# Fitting an antibody to a UPF0231 family protein

The binder covers a surface with two characters: a patch of strands where hydrophobic side chains lie among charged ones, and beside it a short helix leading into an acidic loop. This surface belongs to a UPF0231 family protein from Parashewanella, and the sequence shown may be a single domain.

Target: MDFEFRHSTFDDSIHAFFSMEHHALGRWFTEELSQQPDTISKIELVIEELQSGKRHEWKLIGRTLSLELHRDQALIVDNSLGIDCEEDLQEDMNLYDSELTATCGLEDFEQALMSFKSFVKN

Starting antibody Fv: VH: QVQLQQSDAELVKPGASVKISCKASGYDFTKYANHWAKQKPEQGLEWIGYIFQRLGLLKYNEKFKGKATLTADKSSSTAYMQLNSLTSEDSAVYFCKRGRTSHWGQGTTLTVSS VL: DIQMTQSPASLSVSVGETVTITCRASENIFDNVAWYQQKQGKSPQLLVYAANKLADGVPSRFSGSGSGTQYSLKINSLQSEDFGSYYCQHGLLFLLTFGGGTRLEIK

Predicted complex (target, then binder):
């Protein structure tokens, strides 16, 4: 899983760039975690609890994207996924799945989180 | 047109198992989660769980783990819910639904004779 | 898990009145709320989604509002066909939770 964090030259905001199949993770770091960076320490504690078996799952509901953590994986889901009443899914929906959802191993997610934590500290 | 057609009402004995079907038409079955809900007579709705084929996701309400088993068949566009070790508490109407909102099956009445 | 507390549990009202039904979530759910009407012996029917968006074919006398942890369904100028049960629902892909329901009866 390849990723990079950058500051915007416009407004100092943080942007995360992930490989194509993990683009929704980039959106989550950019749109959710960067807006609530004090959440990082809670997530670190949750990851430790999942790895020790003290916890089996955990969810974080965001404004646009939500995170679910399990012992073996992290799942990002756009909150719009599964809403039937606005517009039916398009025939080529599979071409855009990486915009709406992403999964990775829990250790890969932890590595990205720690990298983001270091990036926001300088 | 989106349609969810559920199997007919069931009358079963305590201790048996039952498998309720939900056949989808009018859309790509694999692109939406299929949810299930329970409603006892004159009571509210309870979420049971969902299966989402394309994403490989399967989730149960903790209350229904061990009671319900959700499966799906892509070739027939049909979702299934199996209920095991039936008791009178399992007598209810069971609904399937597409996604998080809007499209519901007609319901399947399950009666477990005491 | 998110809990949805719906109130009141029942209302007895007359045609032409305005009613408000409320749902309180145990945490911020960012407008991920739907409202359903259920007639006796029928499947639930969607009224409102995304807190305030009216579903197709639903009369404009229905409206949804709220944010954060508090959400409401309002029915203006109640009609005889509006009697039945109402449910709020919080839903994301991996979580659905229903409120306890509100039974709306003719006075």
């Amino acid at each position: 899983m390849d990723f990079e964090f950058r500051h915007s030259t416009f407004d100092d905001s943080i942007h995360a760039f992930f490989s194509m199949e993990h683009h929704a993770l980039g959106r989550w770091f950019t749109e959710e975690l960067s807006q609530q960076p004090d959440t990082i320490s809670k997530i670190e504690l949750v990851i430790e609890e999942l790895q020790s078996g003290k916890r089996h799952e955990w969810k974080l509901i965001g404004r646009t994207l939500s995170l679910e953590l399990h012992r073996d994986q992290a799942l990002i889901v756009d909150n719009s996924l599964g809403i039937d009443c606005e517009e039916d899914l398009q025939e080529d929906m599979n071409l855009y799945d990486s915009e709406l959802t992403a999964t990775c191993g829990l250790e890969d997610f932890e590595q990205a989180l720690m990298s983001f934590k270091s990036f926001v500290k300088n | 047109q989106v349609q969810l057609q559920q199997s007919d009402a069931e009358l079963v004995k305590p201790g048996a198992s039952v498998k309720i079907s939900c056949k989808a038409s009018g859309y790509d079955f694999t692109k939406y989660a299929n949810h299930w809900a329970k409603q006892k007579p004159e009571q509210g709705l309870e979420w049971i769980g969902y299966i989402f084929q394309r994403l490989g996701l399967l989730k149960y309400n903790e209350k229904f783990k061990g009671k319900a088993t959700l499966t799906a068949d892509k070739s027939s566009s049909t979702a299934y819910m199996q209920l095991n070790s039936l008791t009178s508490e399992d007598s209810a109407v069971y609904f399937c639904k597409r996604g998080r909102t809007s499209h519901w099956g007609q319901g399947t009445t399950l009666t477990v004779s005491s | 898990d998110i809990q949805m507390t719906q109130s009141p549990a029942s209302l007895s009202v007359s045609v032409g009145e305005t009613v408000t039904i409320t749902c309180r979530a145990s945490e911020n759910i960012f407008d991920n709320v739907a409202w359903y009407q259920q007639k006796q012996g029928k499947s639930p029917q969607l009224l409102v989604y995304a807190a305030n968006k009216l579903a197709d074919g639903v009369p404009s006398r229905f409206s949804g509002s709220g944010s954060g942890t508090q959400y409401s369904l309002k029915i203006n100028s109640l009609q005889s066909e509006d009697f039945g049960s109402y449910y709020c629902q919080h839903g994301l892909l991996f979580l659905l939770t229903f409120g306890g329901g509100t039974r709306l009866e003719i006075k």

Every structure and outcome here comes from a prediction model, with nothing measured in the laboratory.

The prefixes H: and L: mark the binder's heavy and light chains, and unprefixed residues belong to the target. Numbering runs sequentially along each chain rather than following an antibody scheme. Each step makes one or more substitutions in the parent, the best design up to that point.

## 1. What do H:L57F and L:L92D do to the starting design?

Computed binding falls sharply, and both are discarded. In the parent, H:Leu57 in CDR-H2 rests on Leu75, while L:Leu92 in CDR-L3 lies against Ile61 and Asn79. The variant has no reliable pose, so its contacts are unknown. A carboxylate beside Ile61 could be costly, as could a bulkier ring at Leu75, but the two effects cannot be separated.

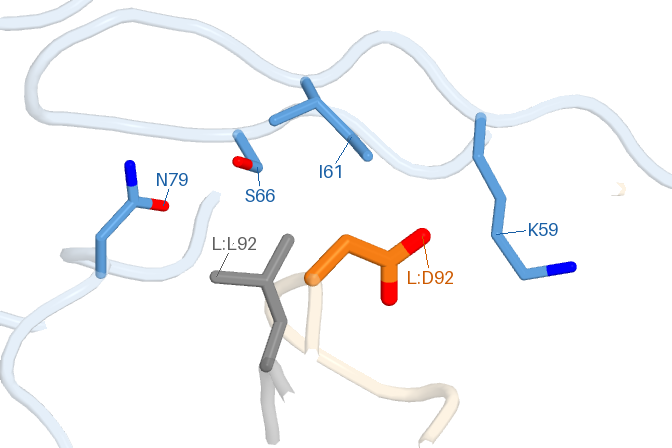
L:L92D is laid onto the parent's pose near Ile61 and Asn79, with the old side chain gray, the new one orange and target residues blue. In every panel, a dashed line is a polar contact in that particular model; the discussion ignores those that don't recur across predictions.

## 2. How do H:K59R, H:R100K and L:L92F fare together?

The model sees little difference, and the parent stays. In CDR-H2, H:Arg59 keeps the lysine's salt bridge to Glu68 but loses the one to Glu57. The pose shifts, and position H:100 in CDR-H3 trades contacts with Asn79, Gly82 and Ile83 for a hydrogen bond to the Ser80 backbone and packing against Cys85 and Leu89. L:Phe92 covers Ile61 and Asn79 as leucine does, suggesting room for another hydrophobic side chain.

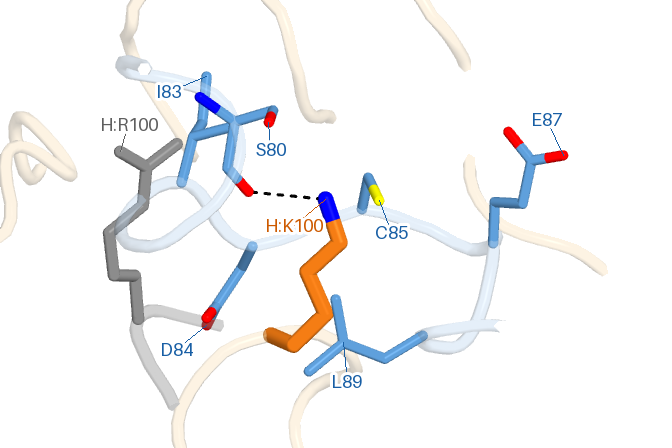
H:R100K is shown near Ser80, Ile83, Cys85 and Leu89, with the old binder laid onto the new pose.

## 3. What follows from L:F94R in CDR-L3?

The design is much less likely to bind, by the model, and is dropped. L:Phe94 lies against Val77 and Glu68 in the strands. Arginine might in principle pair with that glutamate, yet the model cannot place the variant with confidence. The likely lesson is that hydrophobic cover for Val77 matters more than a possible charge pair.

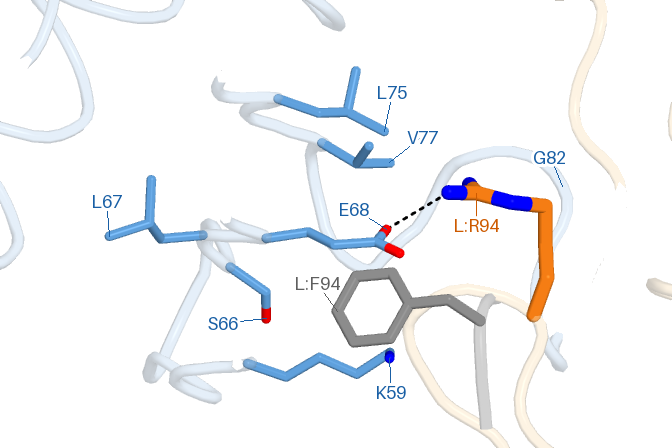
L:F94R is shown with Glu68, Leu75 and Val77.

## 4. What does H:T101S change in CDR-H3?

Computed binding rises steeply, making this the new parent. H:Thr101 hydrogen-bonds to the backbone of Asp84, whereas H:Ser101 uses its own backbone to bond to that residue. The pose shifts: H:Arg100 leaves Gly82 and Ile83 for Leu81, and H:Arg98 gives up its salt bridge to Asp84. Removing threonine's branching methyl may let the loop settle more comfortably, though the contacts alone do not explain so large a gain.

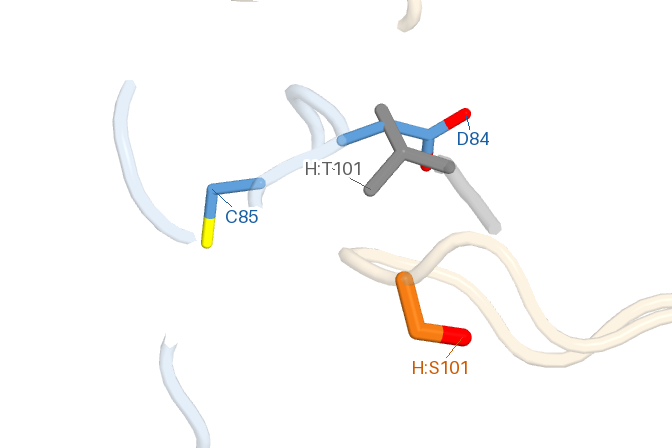
H:T101S is shown beside Asp84 and Cys85, with the old binder laid onto the new pose.

## 5. How does L:N32Y in CDR-L1 fare?

Computed binding drops a long way, so the substitution is set aside. L:Asn32 only grazes Asn79 and Ile83. Tyrosine packs against both and adds a hydrogen bond to the Arg63 backbone. These contacts look favorable and leave the loss unexplained, a reminder that touching more of the target need not improve a design.

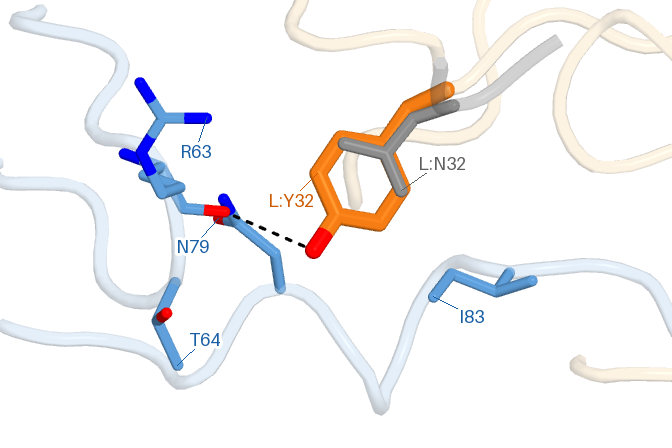
L:N32Y is shown among Arg63, Asn79 and Ile83.

## 6. What if L:N32Y is paired with L:Y49R?

This design is also far less likely to bind, by the model, and the parent stands. L:Tyr32 repeats its contacts from step 5. At framework position L:49, arginine lies against Cys85 as tyrosine does, without forming a salt bridge. L:Leu93 loses its packing against Leu67 and Glu68. Because L:N32Y alone produces a large loss, this result says little about the arginine.

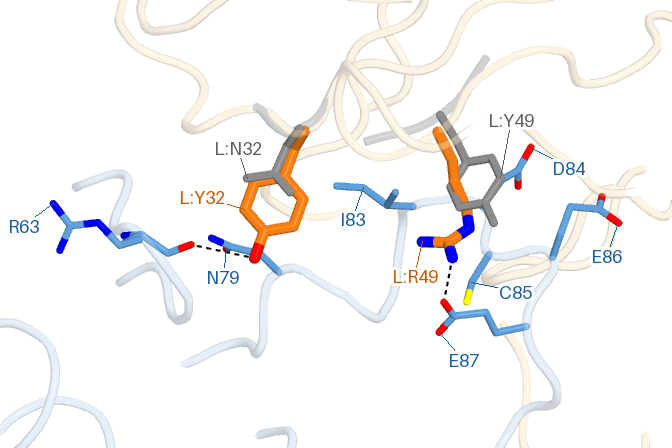
L:N32Y and L:Y49R are shown with Arg63, Asn79, Ile83 and Cys85.

## 7. Where do H:S102A, L:Y49R and L:L95E lead?

Computed binding holds roughly level, and none is carried forward. In CDR-H3, H:Ser102 scarcely reaches Cys85, while H:Ala102 makes a backbone-to-backbone hydrogen bond with it. L:Arg49 adds Ile83 to its Cys85 contact. In CDR-L3, L:Glu95 replaces leucine's packing against Lys59 with a salt bridge, but also sits near Glu68. Among such mixed charges, attraction and repulsion may cancel.

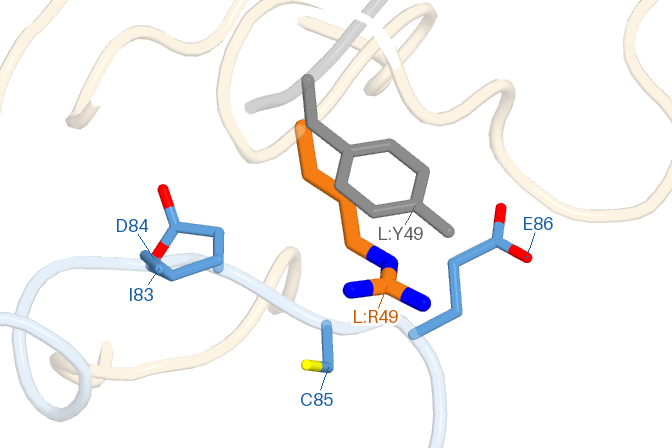
L:Y49R is shown beside Ile83, Asp84, Cys85 and Glu86.

## 8. What comes of H:L55W, H:K59R and H:S101P?

The prediction hardly moves, so the parent is retained. In CDR-H2, H:Leu55 merely brushes Thr101, whereas tryptophan packs against it and Asp97. H:Arg59 again keeps Glu68 and loses Glu57, this time adding hydrogen bonds to His70 and Gln73. H:Pro101 has no backbone NH to offer Asp84 and instead rests on Cys85, Glu87 and Asp88. H:Ser102 takes over bonding to Asp84, which may compensate.

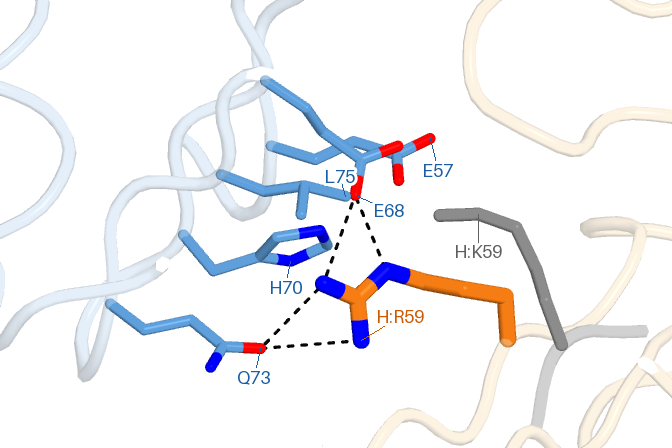
H:K59R is shown with Glu57, Glu68, His70 and Gln73.

## 9. How does the model treat H:S102E, L:N32Q and L:L95M?

Computed binding goes down, and all three are left behind. H:Glu102 brings a negative charge close to Glu86, a plausible penalty against an acidic loop. L:Gln32 reaches farther than asparagine, bonding to the Gly62 backbone and packing against Ile83. L:Met95 has a looser hold on Lys59 than leucine, and L:Leu93 loses contact with Lys59, Ser66 and Leu67. No single substitution can be assigned the loss.

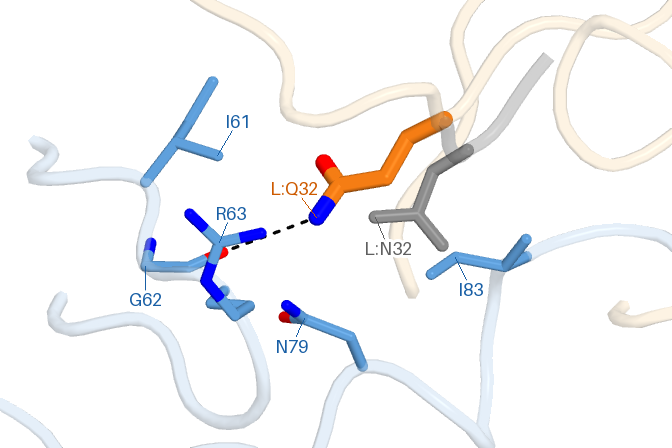
L:N32Q is shown near Gly62, Arg63, Asn79 and Ile83.

## 10. What does H:S102A do alone?

It leaves computed binding essentially unchanged and is not kept. Like serine, alanine only skims the acidic loop, and the Cys85 backbone bond from step 7 does not appear. L:Leu46 gains a contact with Asp84. The serine hydroxyl seems to contribute little here.

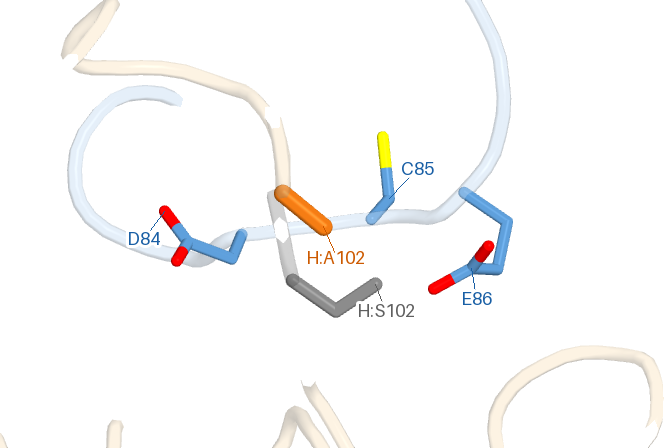
H:S102A is shown next to Asp84, Cys85 and Glu86.

## 11. What is the effect of H:R98N in CDR-H3?

The model rates binding as far less likely, and the arginine stays. H:Arg98 forms a salt bridge with Asp88, while the shorter, neutral asparagine makes only glancing contact with Asp84 and Leu89. New packing of H:Val2 and H:Tyr27 against Leu89 does not make up the difference. A long, positive side chain probably suits this acidic stretch.

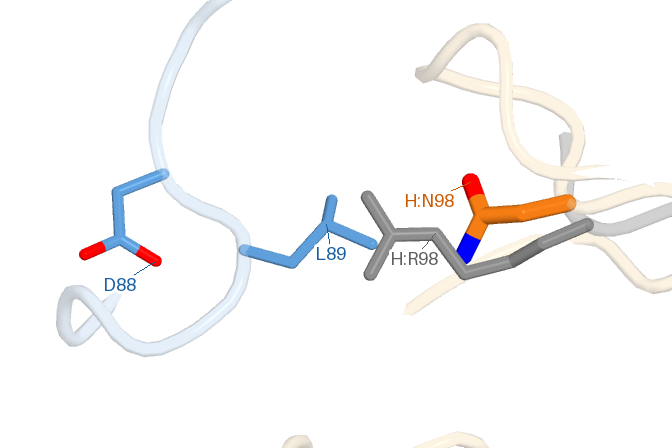
H:R98N is shown with Asp88 and Leu89.

## 12. What happens when H:G99T accompanies L:N32Y?

Computed binding goes up, and the pair enters the parent. In CDR-H3, H:Gly99 has only a faint contact with Asp84, but threonine hydrogen-bonds to the Leu81 backbone. The H:Arg100 backbone gains a bond to Asp84. L:Tyr32 packs against Asn79 and Ile83, now without bonding to Arg63.

Only H:G99T separates this design from that of step 5, so threonine turns the result around when tyrosine is present, perhaps by adjusting how the loops sit. Whether it would help alone is untested.

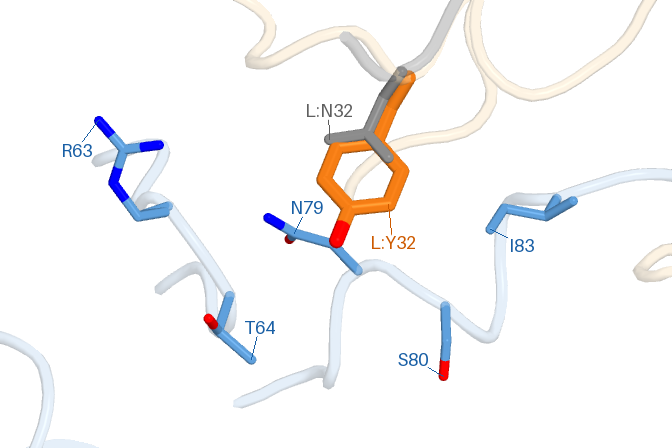
L:N32Y is shown with Arg63, Asn79, Ser80 and Ile83.

## 13. How does H:S102A fare in this parent?

Once more the prediction is about even, and serine remains. Both side chains sit at the fringe of Asp84 and Cys85, with alanine losing a faint contact to Glu86. L:Asp56 is no longer close to the like-charged Glu87, to no evident benefit. Either small residue appears acceptable.

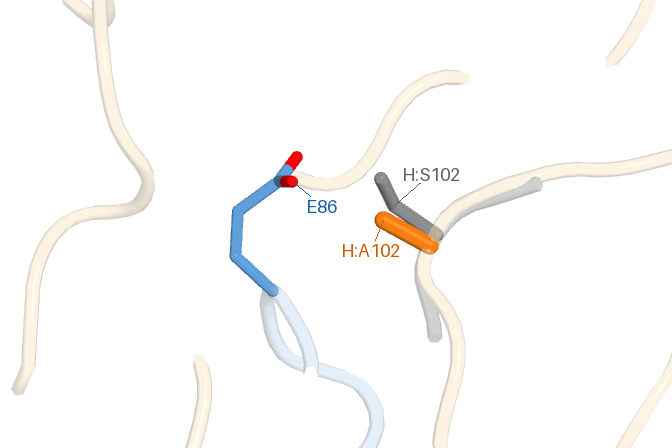
H:S102A is shown near Glu86.

## 14. What do H:L55Q, L:L92N and L:L95W bring?

Computed binding declines steeply, and the set is discarded. H:Gln55 keeps leucine's packing against Thr101 and adds a hydrogen bond. L:Trp95 extends from Lys59 onto Ile61, while L:Leu93 loses both, as though displaced. L:Asn92 retains only a trace of leucine's contact with Ile61 and Asn79, and the H:Arg100 bond to Asp84 disappears. As in step 1, a polar residue at L:92 accompanies a large loss, though neither step isolates it.

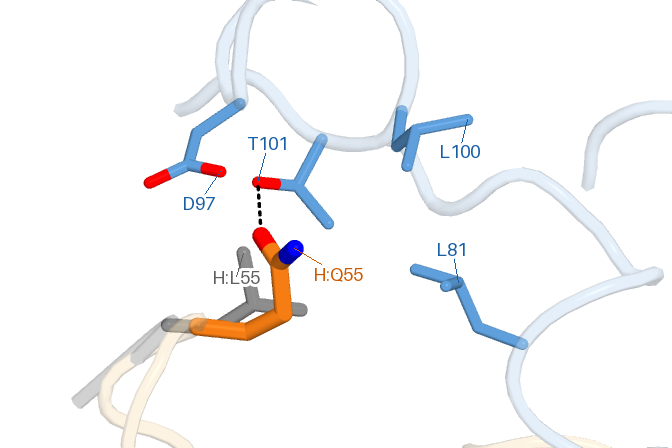
H:L55Q is shown near Leu81, Asp97 and Thr101, with the old binder laid onto the new pose.

## 15. How do H:K31N and L:F94L compare with the parent?

The design is about as likely to bind, by the model, and neither is adopted. Position H:31 in CDR-H1 stays peripheral, with lysine brushing Tyr96 and asparagine brushing Met93 and Asn94. L:Leu94 keeps phenylalanine's contacts with Val77 and Leu81 but loses Thr101. Read alongside step 3, this suggests that the site needs a hydrophobic side chain, though not necessarily a ring.

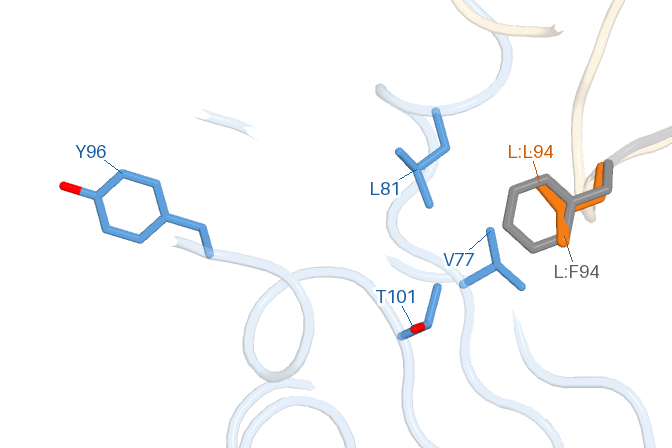
L:F94L is shown with Val77, Leu81 and Thr101.

## 16. What results from H:A33V, H:N34Q and L:Y49R?

Computed binding improves, and all three are carried forward. Neither CDR-H1 position touches the target steadily, before or after, so any effect there is presumably indirect. L:Tyr49 packs against Ile83 and Cys85, whereas arginine keeps Ile83 and forms a salt bridge with Glu86, absent in steps 6 and 7. The H:Arg100 backbone switches its bond from Asp84 to Cys85, and the L:Asp56 backbone bonds to Glu86 despite their like charges. The salt bridge is a plausible contributor, but the gain belongs to the set.

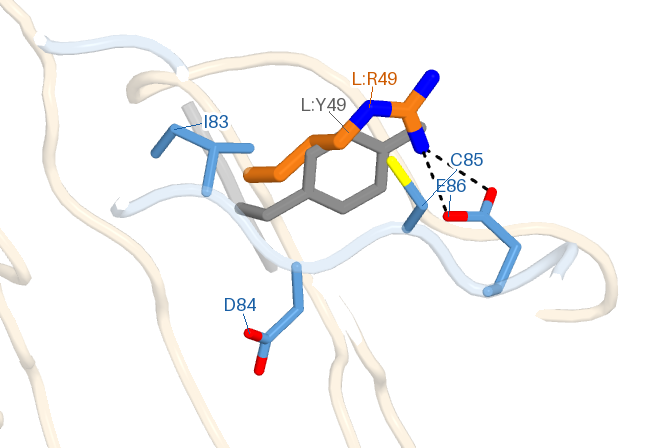
L:Y49R is shown with Ile83, Cys85 and Glu86.

## The resulting design

The best design is that of step 16, carrying H:A33V, H:N34Q, H:G99T, H:T101S, L:N32Y and L:Y49R. Its interface is confidently modelled, and its computed binding is far above that of the start.

Final antibody Fv: VH: QVQLQQSDAELVKPGASVKISCKASGYDFTKYVQHWAKQKPEQGLEWIGYIFQRLGLLKYNEKFKGKATLTADKSSSTAYMQLNSLTSEDSAVYFCKRTRSSHWGQGTTLTVSS VL: DIQMTQSPASLSVSVGETVTITCRASENIFDYVAWYQQKQGKSPQLLVRAANKLADGVPSRFSGSGSGTQYSLKINSLQSEDFGSYYCQHGLLFLLTFGGGTRLEIK

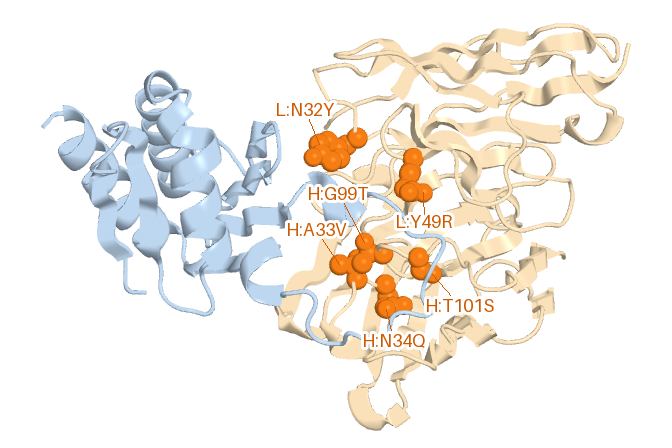
The whole final complex shows the target in pale blue and the binder in pale orange, with side chains that differ from the start as orange spheres.

## What this target wants from a binder

On the strands and short helix, the predictions favor hydrophobic cover. L:Phe30, L:Leu92, L:Leu93 and L:Phe94 span Ile61, Val77 and Leu81, while H:Leu55 and H:Leu57 meet Thr101 and Leu75. Hydrophobic exchanges at L:92 and L:94 appear tolerable, and a positive residue at H:59 pairs with Glu68.

Along the acidic loop, they favor positive side chains and backbone hydrogen bonds. H:Lys97 pairs with Asp84, L:Arg49 pairs with Glu86, and the backbones of H:Arg100 and H:Ser102 hold Cys85. Arginine is preferred to asparagine at H:98, although its Asp88 salt bridge is not among the final contacts. Serine is preferred to threonine at H:101, and serine or alanine suits H:102.

The predictions argue against arginine at L:94, and against tyrosine at L:32 without threonine at H:99. More tentatively, since these appear only in combinations, they discourage polar residues at L:92 and a negative charge at H:102.